# Designing a minibinder against the Gcv operon activator

Target, the Gcv operon activator from Pseudomonadota: MNKKLPPLNALKAFESAARHLNFTKAAEDLFVTQAAVSHQIKLLEDFLGASLFHRRNRLLELTELGAQYFYEVQPLLEQIALATDKIRQQSSRQILTISVPQTFGMHWLVPRLADFHEKYPEVEVRIKGVDQDEGLLGKETDVAIYYGKGIGKVWNLSV

Starting binder: MSEDEYILYIKRRRSDDERRDKISKEFMELVVAFALKDPGNGESYIKEYDDPDYVKLFLYFKPKQ

A model of the two together, with the target as the first chain:
Amino acid sequence: MNKKLPPLNALKAFESAARHLNFTKAAEDLFVTQAAVSHQIKLLEDFLGASLFHRRNRLLELTELGAQYFYEVQPLLEQIALATDKIRQQSSRQILTISVPQTFGMHWLVPRLADFHEKYPEVEVRIKGVDQDEGLLGKETDVAIYYGKGIGKVWNLSV
Amino acid sequence: MSEDEYILYIKRRRSDDERRDKISKEFMELVVAFALKDPGNGESYIKEYDDPDYVKLFLYFKPKQ
């Protein structure tokens, strides 16, 4: 390691405590005791040689250096979380959810899925039979196939 | 012959996950390719294809001769 890093658990405790401005809420957030949060904050302050919090009228507040440090550290921790999520998503099995009219799905689409399965054997294709207009790309649908409203005049426009 | 004409819409979700985005896109392209190659007892064509994530596919069936 080319640079001296602060204690990483202390950074996690600091981020939570700064965001909540409350050591008890930070402890709940991190699944530890309030005493553990307080201890981690002291470790970080000793490492930095500066106070990050002070109390004012019984309220927990960031010092000027504490606010600066939070501003700089919070986006870095977010980037670590995003990188972690990316790896977790790449290692998980892929489920592709398709909503489709039930008759079209069963009689036309399903018999033609073998080629797709051969190309993507790690993908589980889930077919949801739907008969009409619904929340087409709702929370878990990746591809929606649906009938248009009866525009029986479309062929007239193609002449 | 109006009972033999179908209009299908295909719409896909874009994804920030490049692998998932590629898979859903290729699935949609496969469905379109099969519809154009093998429409069953009729013919098909794409009338309004102005968005890679949204395809209006016309399936037009003609009676057998």
């Amino acid at each position: 390691m080319n640079k001296k890093l602060p204690p990483l658990n202390a950074l996690k405790a600091f981020e939570s405590a700064a965001r909540h401005l409350n050591f008890t809420k930070a402890a709940e957030d991190l699944f530890v005791t309030q005493a553990a949060v307080s201890h981690q904050i002291k470790l970080l302050e000793d490492f930095l040689g500066a106070s990050l919090f002070h109390r004012r009228n019984r309220l927990l507040e960031l010092t000027e250096l504490g606010a600066q440090y939070f501003y700089e550290v919070q986006p870095l921790l977010e980037q670590i979380a995003l990188a972690t999520d990316k790896i977790r998503q790449q290692s998980s099995r892929q489920i592709l959810t398709i909503s489709v009219p039930q008759t079209f799905g069963m009689h036309w689409l399903v018999p033609r899925l073998a080629d797709f399965h051969e190309k993507y054997p790690e993908v589980e294709v889930r077919i949801k039979g739907v008969d009409q207009d619904e929340g087409l790309l709702g929370k878990e649908t990746d591809v929606a196939i649906y009938y248009g409203k009866g525009i029986g005049k479309v062929w007239n426009l193609s002449v | 012959m109006s009972e033999d004409e179908y209009i299908l819409y295909i719409k896909r979700r874009r994804s920030d996950d490049e692998r998932r985005d590629k898979i859903s896109k290729e699935f949609m392209e496969l469905v379109v390719a099969f519809a154009l190659k093998d429409p069953g007892n009729g013919e098909s064509y794409i009338k309004e294809y102005d968005d890679p994530d949204y395809v209006k596919l016309f399936l037009y069936f003609k009676p057998k001769q």

All structures and binding outcomes here are predictions from a modeled interface, not measurements.

## The binder's first strand and helix

Q: In round 1, what do the binder swaps L8S and F34Y do?

A: They are predicted to be severely damaging. Strand residue L8 originally rests against target F104 and Y147, and helix residue F34 against target W108, R112 and D115. The variant has no reliable placement. Serine may be too small and polar for its aromatic neighbors, but neither swap is tested alone.

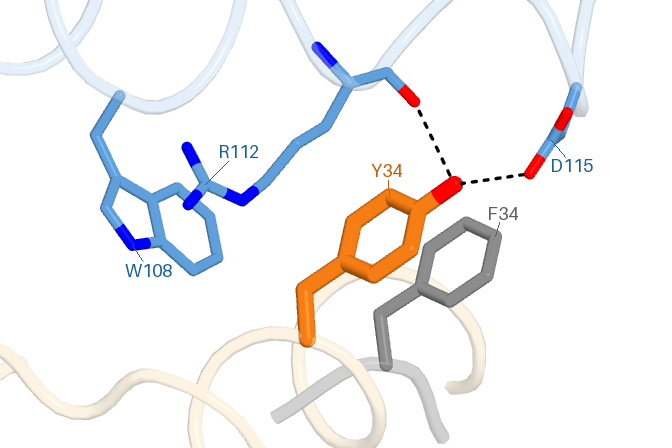
F34Y near target W108, R112 and D115, with the old side chain gray, the new one orange and target residues blue. In every panel, a dashed line is a polar contact in that particular model; the text goes by what most predictions agree on, which may be fewer bonds.

Q: How does Y9M, on the strand, fare in round 2?

A: The calculation favors it, and it becomes the baseline. Methionine keeps the backbone hydrogen bond and packing with target Y146 but leaves target G148. Binder Y6 now touches G148 and gains backbone bonds to target K149 and G150, while contacts with target L137 are lost. A slimmer side chain may let the strand pair further along the target.

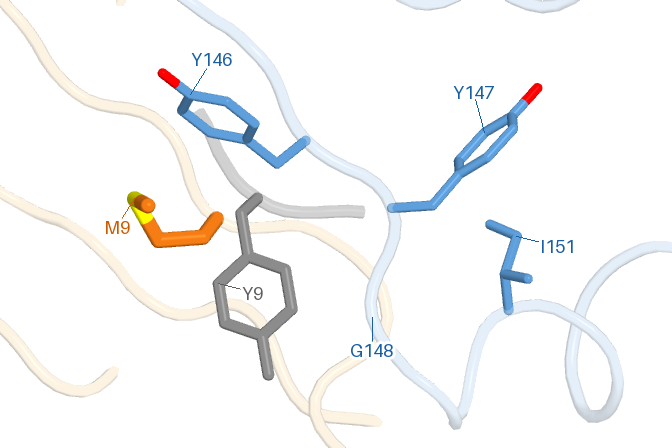
Y9M beside target Y146, Y147, G148 and I151.

Q: Round 3 combines Y6F on the strand with F27M on the helix. What follows?

A: The pair is predicted to be tolerated, and the baseline stays. F6 keeps the backbone bonds, which need no hydroxyl. M27 remains among target L96, I98, L113 and F116, trading L109 and V143 for V125. This pocket apparently accepts another large nonpolar side chain.

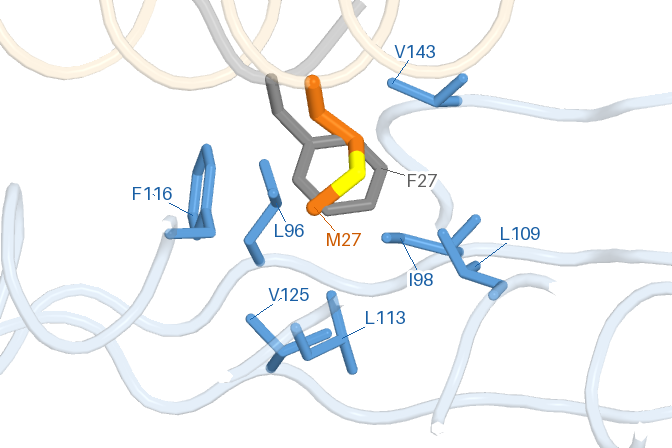
F27M among target L96, I98, L109, L113, F116, V125 and V143.

Q: What comes of the strand swaps L8Q and R13L in round 4?

A: The calculation strongly disfavors them and finds no dependable pose. Leucine cannot reproduce the hydrogen bonds from binder R13's side chain to the backbone of target G138 and T141. Glutamine, like serine earlier, makes position 8 polar. Either change could be responsible.

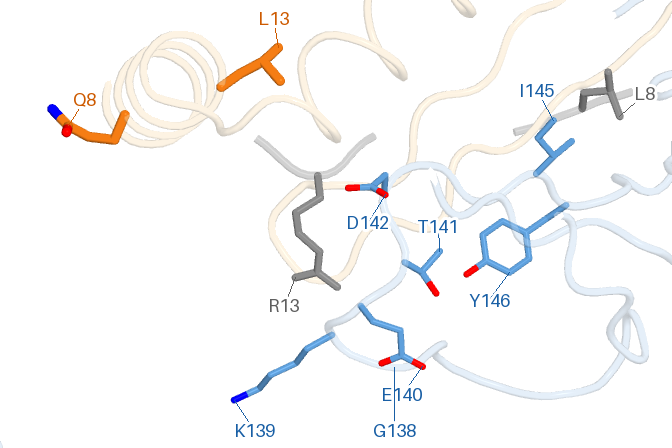
R13L and L8Q, laid onto the earlier pose, with target G138, T141, D142, I145 and Y146.

## The binder's helix and flanking loops

Q: Round 5 makes F34K in the helix and D38E in the following loop. What is the result?

A: Together they are predicted to improve binding, and both enter the baseline. K34 still lies against target W108 and R112 and adds a salt bridge to target D115. Where D38 only grazed the surface, the longer E38 hydrogen-bonds to W108 and pairs with R112. Matching charges plausibly explain the gain, though the credit cannot be divided.

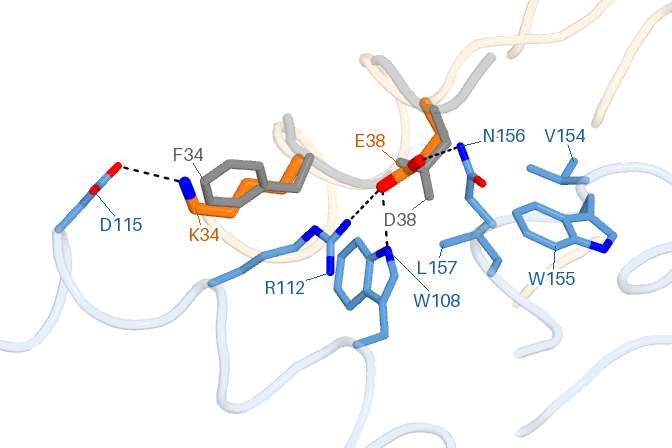
F34K and D38E with target W108, R112, D115 and W155.

Q: How do D17E, in a loop, and R19K, in the helix, perform in round 6?

A: Predicted binding is about the same, so neither is kept. K19 gives up arginine's salt bridge to target E122 and its contacts with target Q89, which E17 merely brushes. Those interactions seem to contribute little.

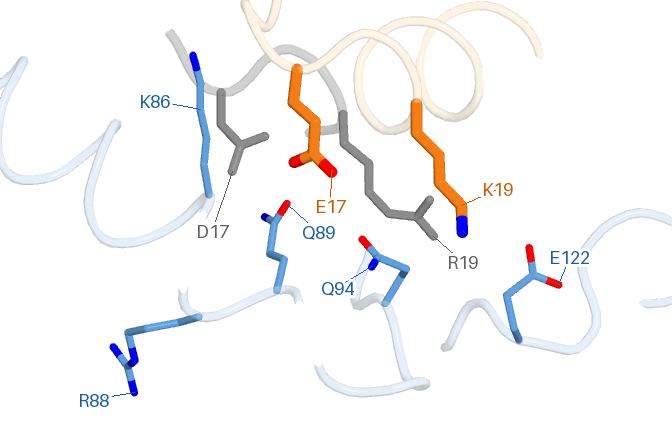
R19K and D17E near target K86, Q89, Q94 and E122.

Q: What does R20L, early in the helix, do in round 7?

A: It is neutral in the calculation and is not adopted. R20 forms a salt bridge with target D142 and a hydrogen bond to the backbone of target I95. Leucine instead leans on target Q94 and D142, which may compensate.

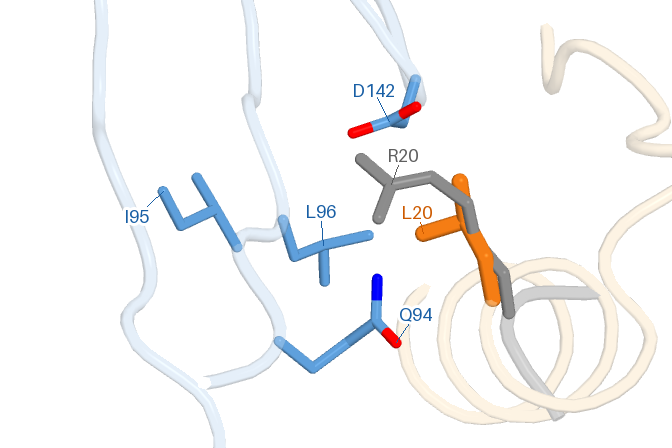
R20L beside target Q94, I95, L96 and D142.

Q: And E26N, midway along the helix, in round 8?

A: This swap is predicted to be tolerated, leaving the baseline unchanged. Asparagine loses the salt bridge to target K119 but preserves the hydrogen bond and packing with target Y120, so the charge looks dispensable.

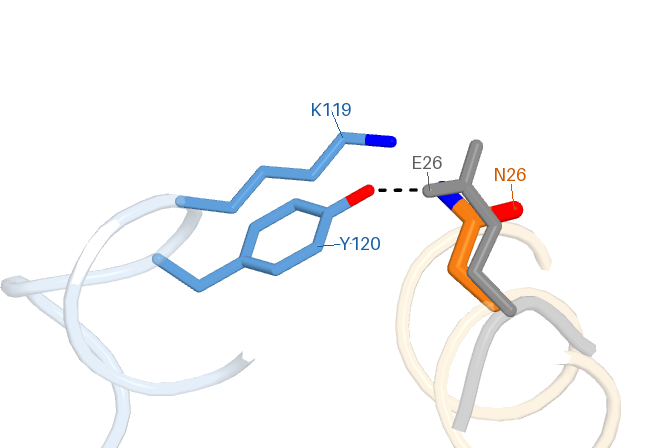
E26N with target K119 and Y120.

## The strand and the loop before it

Q: In round 9, how does M9K compare with the baseline?

A: It is predicted to impair binding, so M9 stays. Lysine holds onto target Y146 and reaches target G148 and K149, but the binder shifts. Binder Y6 loses its backbone bonds, and binder E5 its salt bridge to target K153. The new contacts apparently do not repay the disturbed strand pairing.

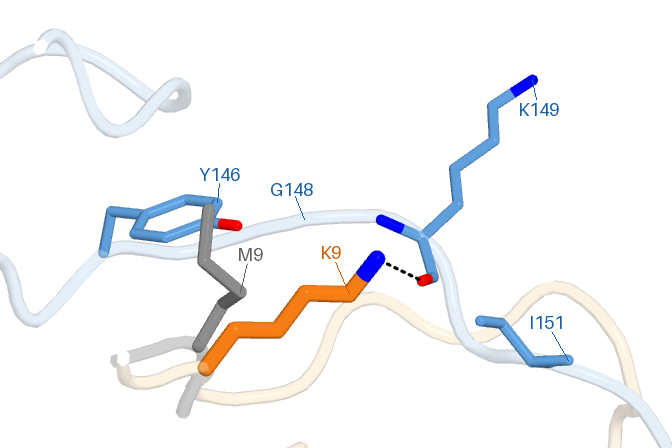
M9K near target Y146, G148, K149 and I151, with the old binder laid onto the new pose.

Q: What effect does the loop swap E5N have in round 10?

A: The calculation registers little change, and E5 remains. Asparagine loses the salt bridge to target K153 and only skims target G150. This suggests that losing that bridge was not the main problem in round 9.

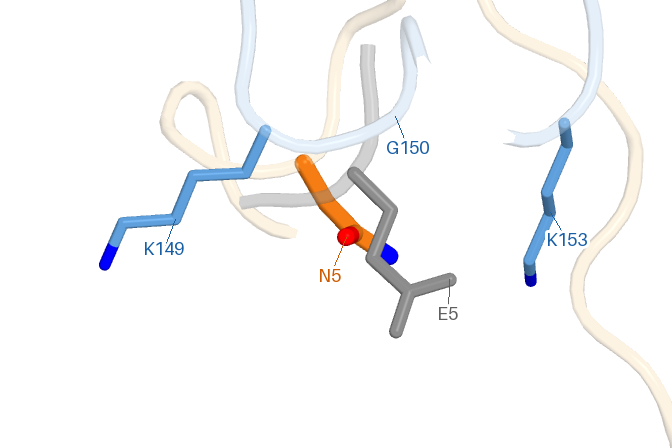
E5N near target K149, G150 and K153.

## The helix face and nearby loops

Q: Round 11 pairs D17E with R20M. How do they fare?

A: They are predicted to be tolerated but are not carried forward. E17 again makes only glancing contact with target Q89. M20 exchanges arginine's polar bonds for contact with target L96, another sign that this position can be nonpolar.

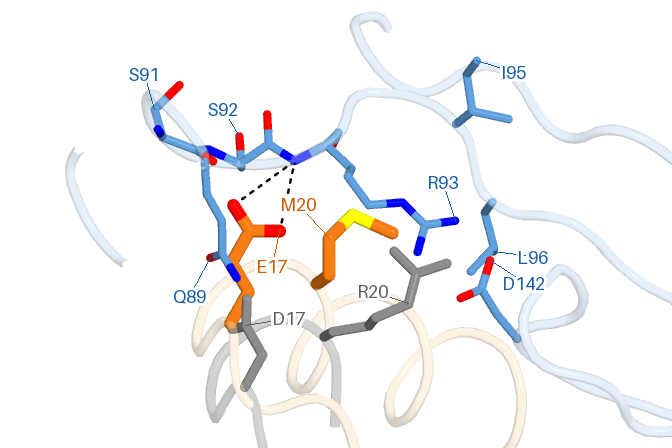
R20M and D17E with target Q89, I95, L96 and D142.

Q: What about R20K in round 12?

A: Modeled binding holds level, and the baseline keeps R20. Lysine, also long and positive, reproduces the bonds to target I95 and D142.

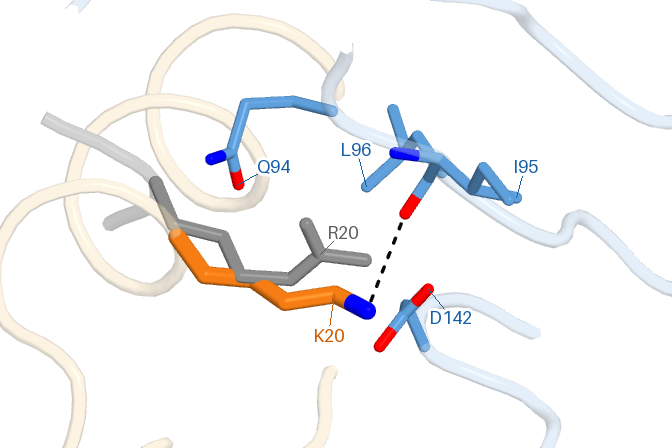
R20K beside target Q94, I95, L96 and D142.

Q: What happens with E5D and F27R in round 13?

A: They are predicted to impair binding greatly, and no credible pose emerges. F27R is the likelier cause, since it would bury a charge in the nonpolar pocket around target L96, I98 and F116, whereas position 5 has already accepted a change. Neither swap is isolated, however.

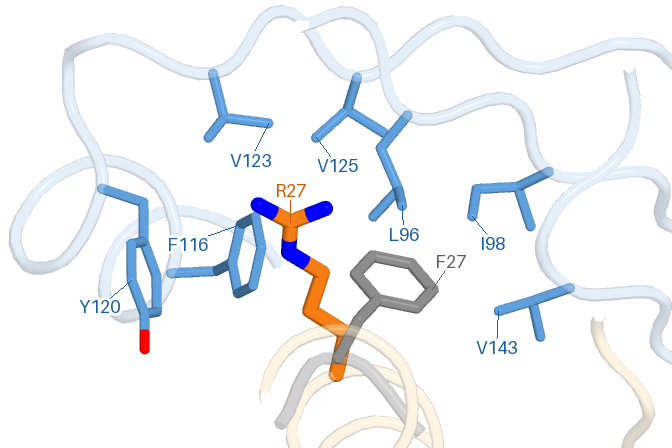
F27R, laid onto the earlier pose, among target L96, I98, F116, Y120 and V143.

## Across the strand and helix

Q: Round 14 introduces Y6L and E26H. What is the outcome?

A: The pair is disfavored by the calculation and dropped. H26 keeps its contacts with target Y120, as the tolerated asparagine did, but L6 has no lasting contact. The binder shifts, and its E38 lets go of target W108. Losing the ring at position 6 may be what unsettles the fit.

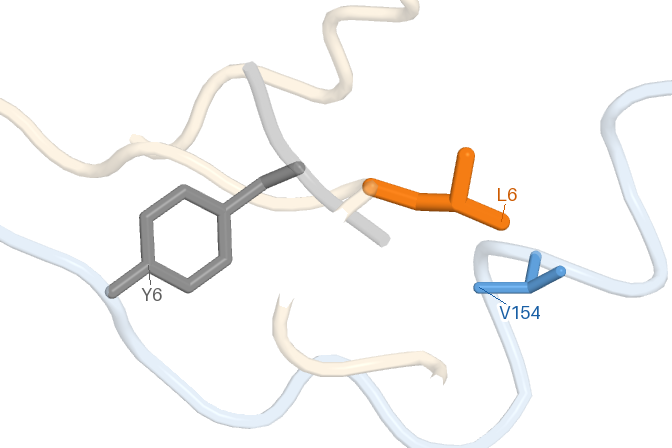
Y6L near target V154, with the old binder laid onto the new pose.

Q: How do R13I and E38W do in round 15?

A: They are predicted to be damaging, so the baseline stands. I13 retains backbone pairing with target D142 but loses the hydrogen bonds to target G138 and T141. W38 touches target W108 without glutamate's hydrogen bond or its salt bridge to target R112. The pose also shifts, loosening binder Y6. Nonpolar bulk seems a poor substitute at one or both sites.

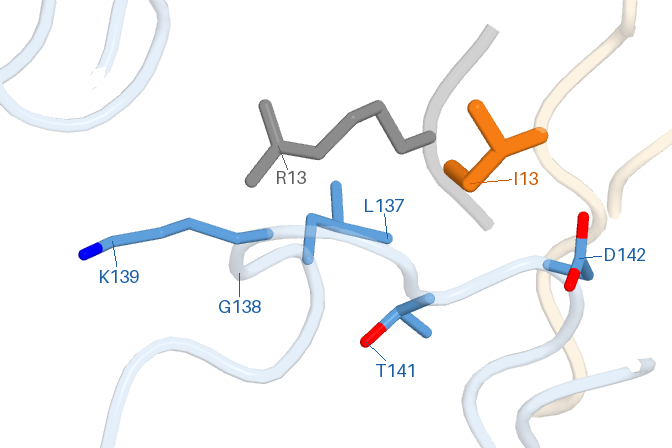
R13I with target L137, G138, K139, T141 and D142.

Q: What do the strand swaps Y6F and K11Q yield in round 16?

A: They are predicted to be advantageous, and both join the baseline. Q11 keeps the backbone bond to target A144 and moves its packing from target L137 to L136. Binder L8 gains contact with target I145, and binder N41 hydrogen-bonds to target W155. Yet F6 loses its backbone bonds, so the contacts do not fully explain the gain. Y6F was part of a neutral pair earlier, which hints at K11Q without isolating it.

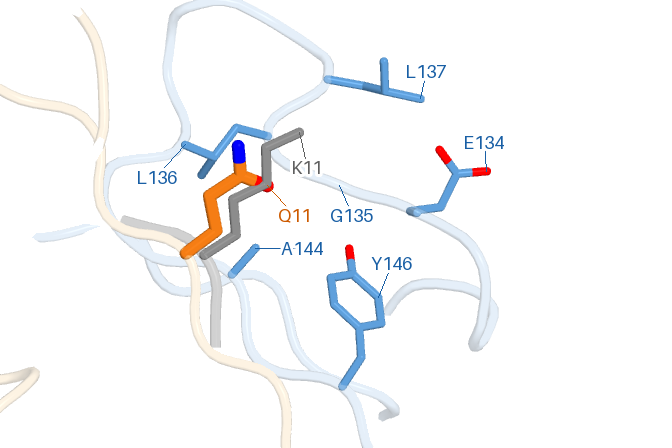
K11Q near target L136, L137, A144 and Y146.

Q: Round 17 makes the helix swaps R20K and F27E. What results?

A: The calculation heavily disfavors them, with no trustworthy placement, and they are discarded. R20K alone was tolerated on the previous baseline, which points to F27E. A negative charge appears to suit the oily pocket no better than a positive one.

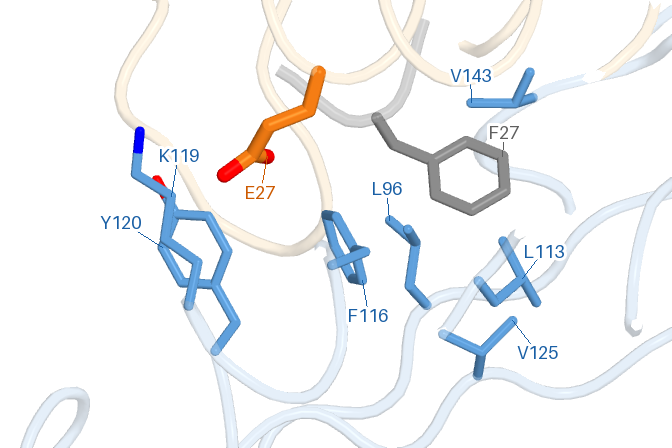
F27E, laid onto the earlier pose, among target L96, L113, F116, V125 and V143.

## The whole interface

The best design comes from round 16. It carries Y6F, Y9M, K11Q, F34K and D38E, has a confidently modeled interface, and is predicted to bind far better than the start.

Final binder: MSEDEFILMIQRRRSDDERRDKISKEFMELVVAKALKEPGNGESYIKEYDDPDYVKLFLYFKPKQ

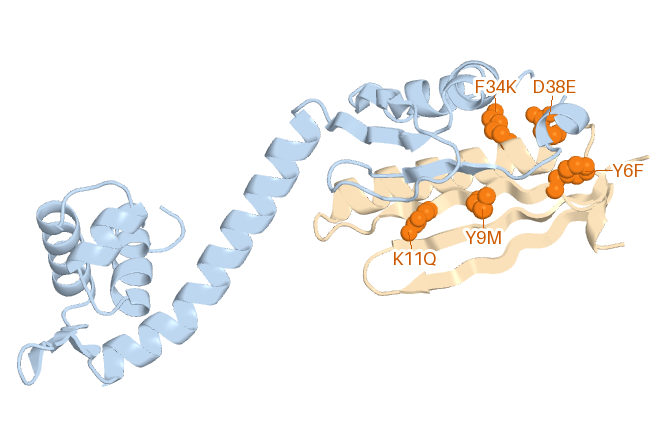
The final complex, with the target pale blue, the binder pale orange and side chains that differ from the start as orange spheres.

The predictions favor a binder strand whose backbone at positions 7, 9, 11 and 13 pairs with target G148, Y146, A144 and D142. Along it, they prefer methionine to tyrosine or lysine at 9. Paired swaps also support an aromatic ring at 6, nonpolar leucine at 8, glutamine at 11 and hydrogen-bonding arginine at 13.

On the helix, they favor a large nonpolar residue at 27, phenylalanine or methionine, flanked in the model by binder I23, L30 and V31. Lysine at 34 and glutamate at 38 together complement target D115 and R112 while covering target W108. Binder positions 5, 17, 19, 20 and 26 accept some variation, including the loss of salt bridges.

The changes to avoid, by these predictions, are a charge at 27 and lysine at 9 and, less certainly, a polar residue at 8, leucine at 6, or nonpolar replacements at 13 and 38.